# Fitting a nanobody to the helical face of an SCP domain

The surface this nanobody covers is mostly helical, with a hydrophobic patch, several charged side chains, and a little strand and loop. It belongs to our target, an SCP domain-containing protein from Caenorhabditis.

Target sequence: MYFGIALLLSVFQLVVHAQFRANTQQFIVDIHNTFRSKVAKGTYVAQGITKPAGSNILKMKWDSTLAASAQAYVNTCPSVHSNTPGVGESIYTRGTTLPIAGLDVYGGAAAVAWEQEFQRFGWASNIFTMANAYPTDTTTAHATQMAWATTGLVGCGVKNCGPDPQQPIYNRAMVVCHYKSLGNILNQQIYKSGATCSECPAGTSCEAATGLCA

Starting nanobody: EVQLLESGGGEVQPGGSLRLSCAASGFTFSYYLMSWYRQAPGKQREWVSYIVSDGLALYAESVKGRFTISRDNAKNTLYLQMSSLRAEDTAVYYCAKDGEGPPPDGDPSGFEVWGQGTLVTVKP

This is the structural model for those sequences.
Amino acid sequence: MYFGIALLLSVFQLVVHAQFRANTQQFIVDIHNTFRSKVAKGTYVAQGITKPAGSNILKMKWDSTLAASAQAYVNTCPSVHSNTPGVGESIYTRGTTLPIAGLDVYGGAAAVAWEQEFQRFGWASNIFTMANAYPTDTTTAHATQMAWATTGLVGCGVKNCGPDPQQPIYNRAMVVCHYKSLGNILNQQIYKSGATCSECPAGTSCEAATGLCA
Amino acid sequence: EVQLLESGGGEVQPGGSLRLSCAASGFTFSYYLMSWYRQAPGKQREWVSYIVSDGLALYAESVKGRFTISRDNAKNTLYLQMSSLRAEDTAVYYCAKDGEGPPPDGDPSGFEVWGQGTLVTVKP
């Protein structure tokens, strides 16, 4: 073994696995798909407004390559986006005054917090614009990525990032999720309005129970 | 102000059952993931289960299949049905509201908020 002698003779490059256990991986996917199903069926309500049914919304699946890339990035305890080309990225930071004893809890917490952006700030337009992203204190850009119809893959990582350097009474848990195909493309539709499943992408068909293209 | 009031703890024999309740007030209950944690004597507080507002639930491996979390959003109440109880389930059980999303607009209520706890004792 020469330059492929990753594990025996040199600095070993550990394969980065998602720290989320398999049941948490599935739970993260289920939160995404429960939300996407409501949008697809025309039953999602934000601030008293029911969103129209979606015709082209893919069912998301967990992707282990995206999870590995998300885990590698979250291991740096980042304060900025990675700018990974072709990958959607959401970052969640949770402060707690308690010791962080387990990390799986933060997967669901992140996904809930991101979807909640539509409940807190509304969802007026089906077109993604800079108003979804800015100002950052009222962003819905994580929620729009969760809703992004053509995004079919998600993978997430989690890290205990220790005390916040600026507020040390907080221990930080961080979650990064990576998405593909990337969403949040300026001036594009988040999803196509129309009869549920009526425009499922080629190679997919309607899953009747969820209204998602699978 | 957020308040969480746990009840339903007590002593039980091994293999027995208990149902814990948590009455919540001071926030829009249906917006939040709600959790149960527990703390055994001399140990760190550990996560037991949570439930999102739509009813999807996740369990710690040590309780999966024995505990059932549920919520009633109309009554602002969180529940934990515990069955097949074991001595290692002896702990103070805490209801927790998960915080708001990440900074920069972190509200002091962005911390996890805890009830006072309810003691569950499983006799040896």
């Amino acid at each position: 073994m020469y330059f492929g002698i990753a594990l025996l003779l040199s600095v070993f490059q550990l394969v980065v696995h998602a720290q989320f256990r398999a049941n948490t991986q599935q739970f993260i996917v289920d939160i995404h798909n429960t939300f996407r199903s409501k949008v697809a069926k025309g039953t999602y309500v934000a601030q008293g407004i029911t969103k129209p049914a979606g015709s082209n919304i893919l069912k998301m699946k967990w992707d282990s390559t995206l999870a590995a890339s998300a885990q590698a990035y979250v291991n740096t305890c980042p304060s900025v986006h990675s700018n990974t080309p072709g990958v959607g990225e959401s970052i969640y930071t949770r402060g707690t005054t308690l010791p962080i004893a387990g990390l799986d809890v933060y997967g669901g917490a992140a996904a809930v917090a991101w979807e909640q952006e539509f409940q807190r700030f509304g969802w007026a337009s089906n077109i993604f614009t800079m108003a979804n992203a800015y100002p950052t204190d009222t962003t819905t850009a994580h929620a729009t990525q969760m809703a992004w119809a053509t995004t079919g893959l998600v993978g997430c990582g989690v890290k205990n990032c220790g005390p916040d350097p600026q507020q040390p009474i907080y221990n930080r848990a961080m979650v990064v999720c990576h998405y593909k195909s990337l969403g949040n493309i300026l001036n594009q539709q988040i999803y196509k309005s129309g009869a549920t499943c009526s425009e499922c992408p080629a190679g997919t068909s309607c899953e009747a129970a969820t209204g998602l293209c699978a | 102000e957020v308040q969480l009031l746990e009840s339903g703890g007590g002593e039980v024999q091994p293999g027995g059952s208990l149902r814990l309740s948590c009455a919540a007030s001071g926030f829009t209950f249906s917006y939040y993931l709600m959790s149960w944690y527990r703390q055994a004597p001399g140990k760190q507080r550990e996560w037991v289960s949570y439930i999102v507002s739509d009813g999807l639930a996740l369990y710690a491996e040590s309780v999966k299949g024995r505990f059932t979390i549920s919520r009633d959003n109309a009554k602002n109440t969180l529940y934990l049905q515990m069955s097949s109880l074991r001595a290692e389930d002896t702990a103070v059980y805490y209801c927790a509201k998960d915080g708001e999303g990440p900074p920069p607009d972190g509200d002091p209520s962005g911390f996890e908020v805890w009830g006072q706890g309810t003691l569950v004792t499983v006799k040896p």

Every structure and binding change here is a computed prediction, with no measurement to confirm it. Numbering is sequential along each chain and follows no antibody scheme.

At the start, the binder's second binding loop, CDR2, gathers Y50, V52, L56 and L58 around target F27. Its long third loop, CDR3, forms salt bridges with target R94 and R120. Each design adds mutations to the template, meaning the best design so far, and is compared with it.

## CDR3 and its neighbours

Q: A basic question first: what does E100->Y + F111->K do to predicted affinity?

A: It raises it greatly, and this design becomes the template. Binder position 100 trades a salt bridge with target R120 for packing against target A113. Position 111 gives up target Y170 and finds no steady partner. The pose shifts, and binder Y50 gains a hydrogen bond to the backbone of target A109. An aromatic ring may suit the surface around a small alanine, but neither mutation can take the credit alone.

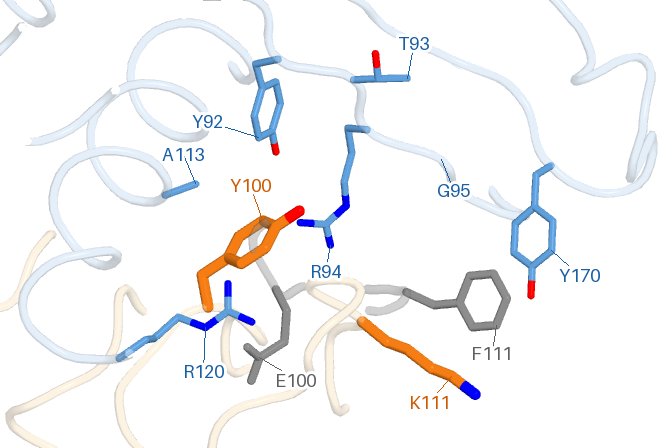
E100->Y + F111->K near target R94, A113, R120 and Y170, with old side chains in gray, new ones in orange and target residues in blue. In every panel, a dashed line is a polar contact in that particular model; the text counts only contacts that most of the models share.

Q: Can you tell me what L33->V + P108->Y does to modelled affinity?

A: It lowers it sharply. In the template, binder L33 rests on target V112 and binder P108 grazes target R120. The variant cannot be placed reliably on the target, so there are no new contacts to explain the loss.

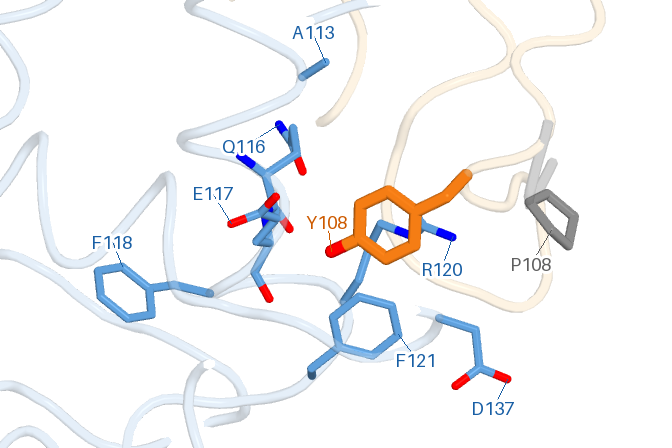
P108->Y laid onto the template's pose, near target Q116, E117 and R120.

Q: For L58->N + P102->G, which way does predicted binding move?

A: Steeply downward. Binder L58 had covered target N23, T24 and F27, while binder P102 met target Q119. No dependable pose emerges now. Lost hydrophobic packing and a floppier CDR3 are both plausible causes.

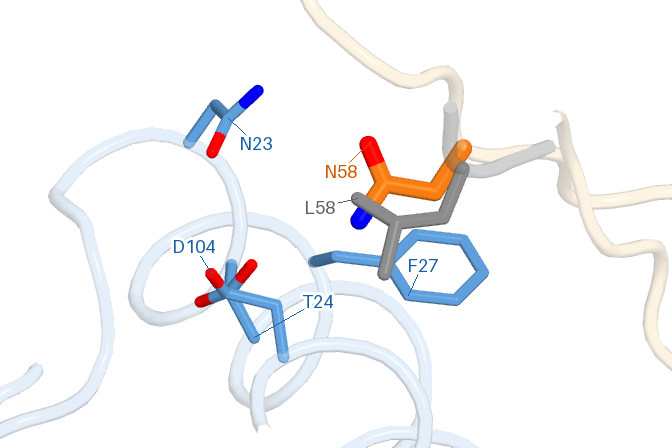
L58->N beside target N23, T24 and F27.

Q: Is it fair to say that Y100->R + P102->L is predicted to outperform the template?

A: No, it is predicted to fall far short. In a shifted pose, binder R100 lies against target R120, whereas the tyrosine lay on target A113. The two positive charges probably repel. Binder L102 only brushes target I91, Y92 and T93, losing the proline's contact with target Q119.

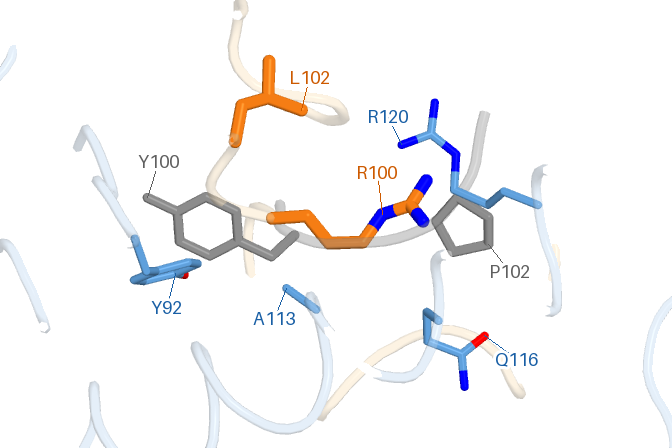
Y100->R + P102->L near target Y92, A113 and R120, with the old binder laid onto the new pose.

Q: What's the computed binding outcome of L58->V + Y100->I?

A: A large reduction, with no trustworthy pose. Both replacements are hydrophobic, but they are smaller and branch close to the backbone. They may fit poorly where binder L58 met target F27 and binder Y100 met target A113.

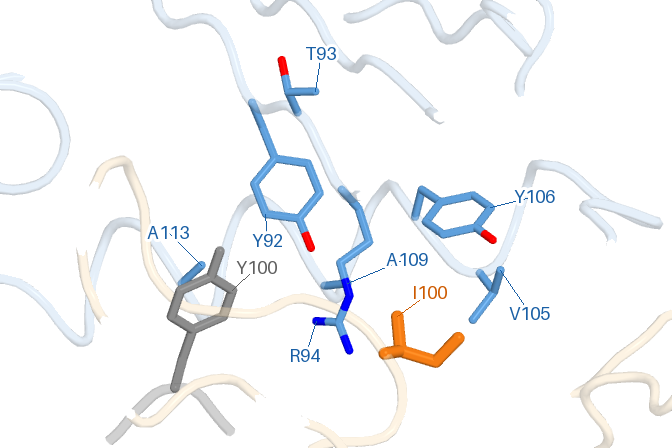
Y100->I laid onto the template's pose, near target Y92, R94 and A113.

Q: What does G110->F do to expected affinity?

A: It reduces it greatly. Binder G110 makes a backbone hydrogen bond to target R94. Phenylalanine loses that bond and only skims target R120, and the pose shifts. A bulky, rigid ring seems hard to accommodate here.

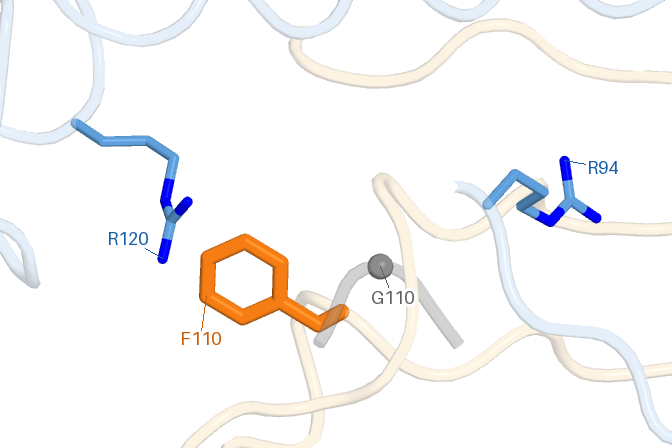
G110->F with target R94 and R120.

Q: Tell me, how does P102->E + P108->V affect predicted affinity?

A: It lowers it a long way. Binder position 102 leaves target Q119 and brings a negative charge close to target E117, a likely source of repulsion. Binder V108 makes no lasting contact, and the pose moves.

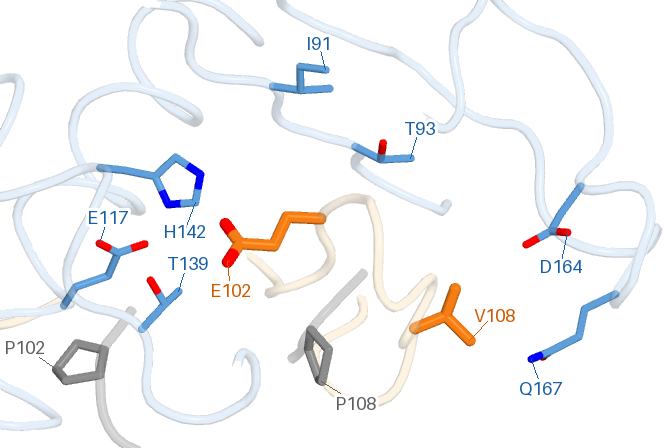
P102->E + P108->V near target I91, T93 and E117, with the old binder laid onto the new pose.

Q: In which direction, if any, does L58->N + Y100->F move modelled binding?

A: Far downward. Binder F100 keeps target A113 and adds target Y92 and R94, but binder N58 retains only target F27 from the leucine's patch. Binder L33 also loses target V112, and binder Y50 loses its hydrogen bond to target V105. Extra contacts in one place need not improve the whole.

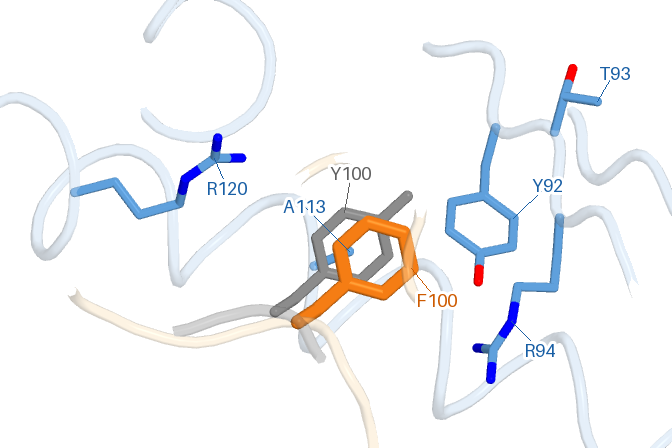
Y100->F among target Y92, R94 and A113.

## CDR1 and the face of CDR2

Q: Is Y31->N predicted to outperform the template in binding?

A: Yes, it comes out ahead and becomes the template. Both the old and new binder residues hydrogen-bond to target Q116 through their backbone, which needs no particular side chain. The contacts do not explain the gain.

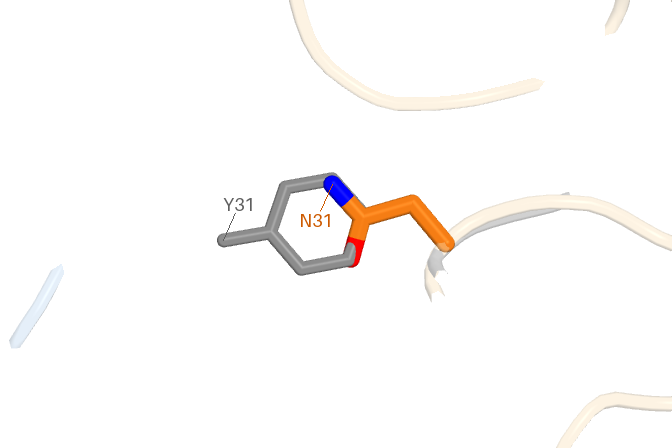
Y31->N, with no target residue close enough to be drawn.

Q: What's the predicted binding outcome of Y50->H + A57->D?

A: No meaningful shift. Binder H50 still packs against target F27 and V105, but lacks the tyrosine's hydrogen bonds to the target backbone at V105, G108 and A109. Binder position 57 only grazes target F27 either way. Packing may matter more than those bonds, and the template keeps Y50.

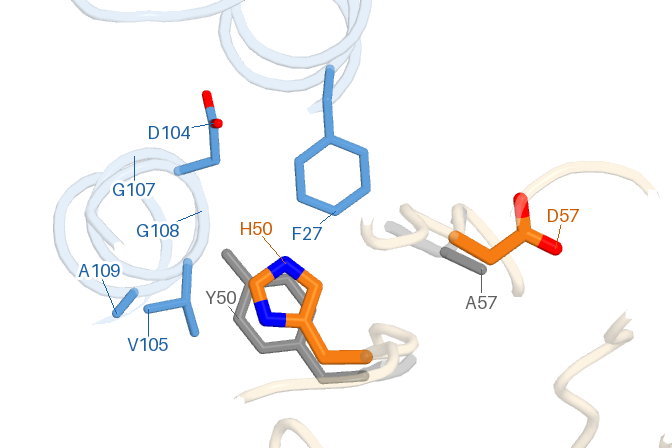
Y50->H + A57->D near target F27, V105, G108 and A109.

Q: Forgive the simple question, but what does Y50->F + D54->E do to computed affinity?

A: It leaves it about the same, so the template stands. Binder F50 has no hydroxyl for hydrogen bonding, yet covers target F27, V105, G108 and A109, again suggesting that the ring is the useful part. Binder E54 preserves the aspartate's salt bridge to target K38.

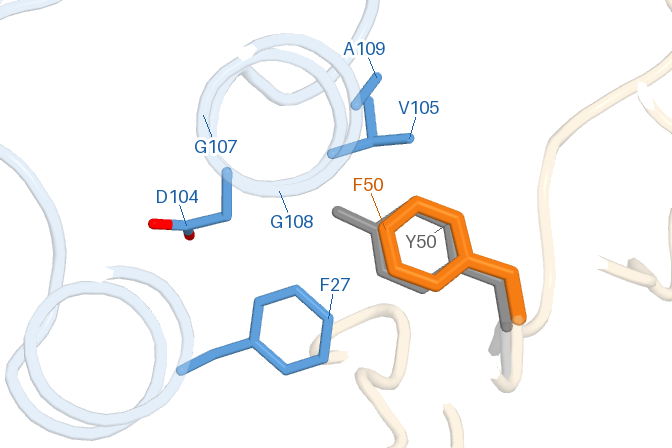
Y50->F against target F27, V105, G108 and A109.

## Around target F27 and the arginines

Q: Can you say what G101->Y + P102->A does to predicted affinity?

A: It lowers it severely. The glycine only brushed target Q116 and R120, while binder Y101 packs against target Y92 and R94 and hydrogen-bonds to the latter. However, the pose shifts, binder A102 has no steady partner, and binder Y100 leaves target A113. The original glycine and proline may help shape the loop.

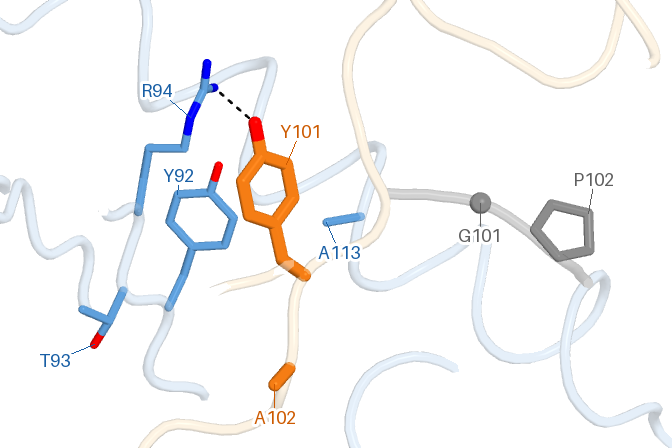
G101->Y + P102->A near target Y92, R94 and A113, with the old binder laid onto the new pose.

Q: For A57->T + L58->N, which way does expected binding go?

A: Sharply downward. Binder T57, like the alanine, scarcely reaches target F27. Binder N58 still meets that ring and forms hydrogen bonds with target N23 and T24, but bonds to target Q116 and A109 disappear elsewhere. Polar groups must shed water to pair up, so the new bonds may not repay the loss of leucine.

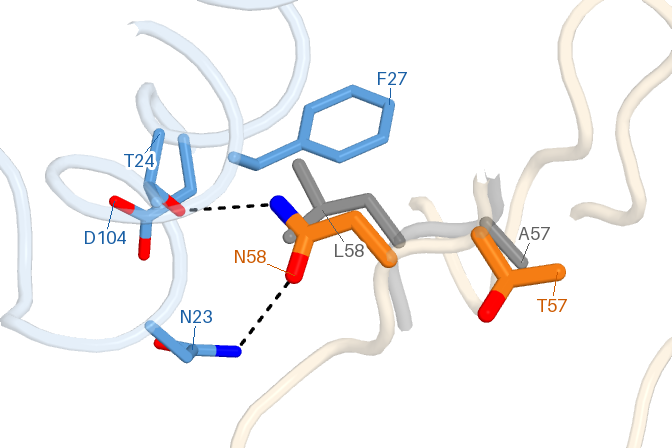
A57->T + L58->N beside target N23, T24 and F27.

Q: Would you say V52->T + G106->D outperforms the template in predicted binding?

A: Yes, it does, and both mutations are carried forward. Binder D106 forms a salt bridge with target R120, where glycine had no steady contact. Binder T52 gives up the valine's packing on target I31 and only lightly touches target F27 and V112. The bridge is a tempting explanation, though it is not tested alone. The gain comes even though binder D54 now sits near the like-charged target E115.

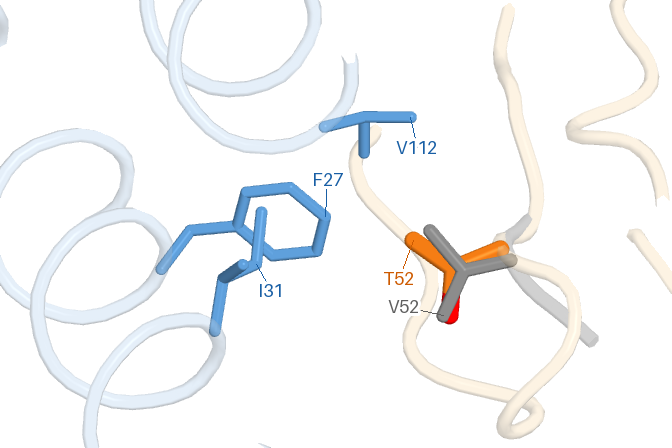
V52->T near target F27, I31 and V112.

Q: What's the modelled binding outcome of L58->I + D98->T?

A: A large reduction. Binder I58 keeps target T24 and F27 but loses target N23. Binder T98 drops the aspartate's faint contacts with target R94 and V112. Leucine's exact shape or the lost charge may matter, but these small contact changes hardly explain so large a fall.

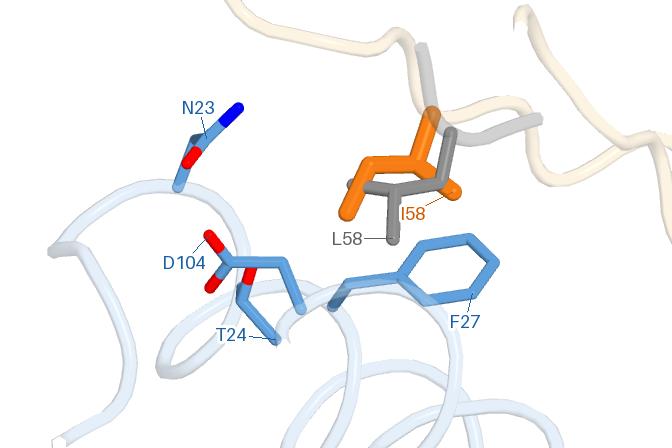
L58->I beside target N23, T24 and F27.

Q: What does L56->W + L58->F do to predicted affinity?

A: It reduces it heavily, leaving no reliable pose. In the template, binder L56 sits on target F27, D30 and I31, and binder L58 on target N23, T24 and F27. Two larger rings may overcrowd this helix surface.

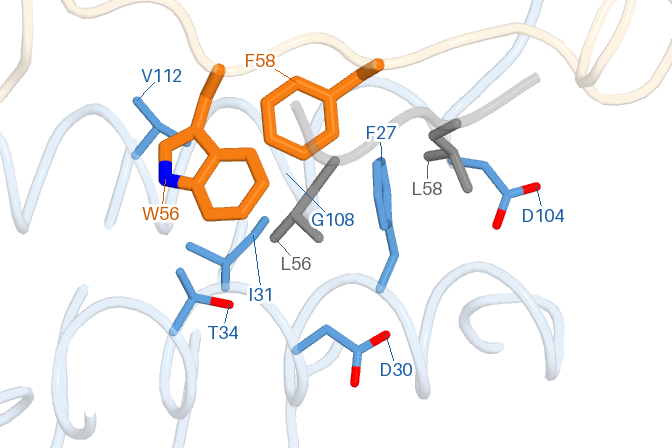
L56->W + L58->F around target F27, D30 and I31.

Q: Tell me, what does Y50->H + G110->Q do to computed affinity?

A: It leaves it essentially unchanged, and neither mutation is kept. The pose shifts, and binder H50 again holds target F27 and V105 without the tyrosine's hydrogen bonds. Binder Q110 exchanges the backbone bond to target R94 for packing against target R120. That bond therefore looks dispensable, and flexible glutamine may fit where phenylalanine does not.

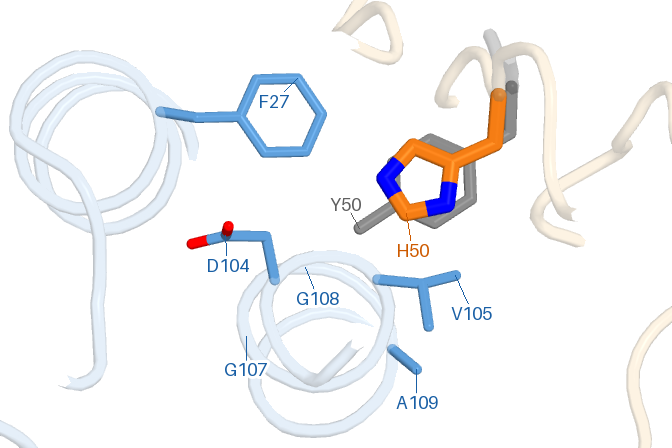
Y50->H near target F27, V105 and G108.

Q: For A57->S + P103->I, what is the direction of any predicted binding change?

A: Downward, by a wide margin. Binder position 57 stays at the fringe of target F27, while binder I103 loses the proline's packing against target R120. That loss or an altered loop shape could be responsible, though the serine cannot be ruled out.

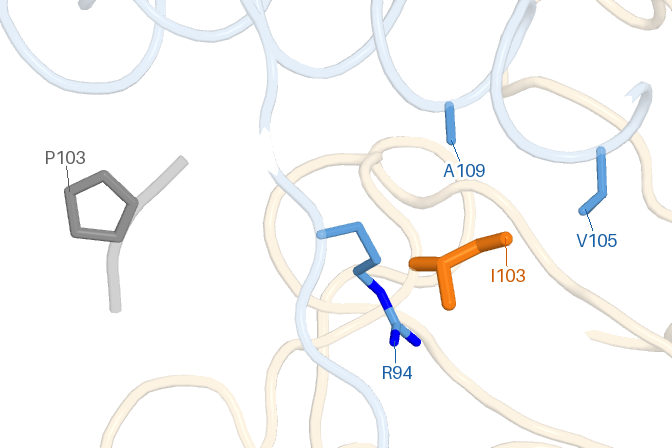
P103->I near target R94, V105 and A109, with the old binder laid onto the new pose.

## The whole interface

The best design overall carries Y31->N + V52->T + E100->Y + G106->D + F111->K. It has a confidently modelled interface and is predicted to bind far better than the starting nanobody.

Final sequence: EVQLLESGGGEVQPGGSLRLSCAASGFTFSNYLMSWYRQAPGKQREWVSYITSDGLALYAESVKGRFTISRDNAKNTLYLQMSSLRAEDTAVYYCAKDGYGPPPDDDPSGKEVWGQGTLVTVKP

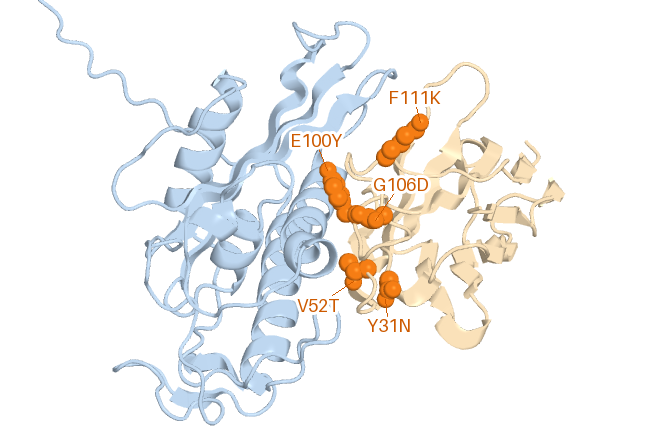
The final complex, with the target in pale blue, the binder in pale orange and side chains that differ from the start as orange spheres.

Around target F27, the predictions favor moderately sized hydrophobic side chains, supplied by binder L56 and L58. Every design that replaces L58 fares far worse, though each also carries a second mutation. Binder position 50 appears to want a ring against target F27 and V105, with tyrosine, phenylalanine and histidine all tolerated. Binder L33 and W47 cover target V112 and V105, and either acidic residue at binder position 54 can pair with target K38.

Near target A113 and R120, the predictions favor a CDR3 with tyrosine at 100, prolines at 102 and 103, and aspartate at 106 to meet the arginine. In CDR1, they prefer asparagine to tyrosine at 31.

They argue against phenylalanine at binder position 110 and, on the evidence of paired mutations, against larger rings at 56 and 58, replacing the CDR3 prolines, or bringing like charges up to target R120 or E117.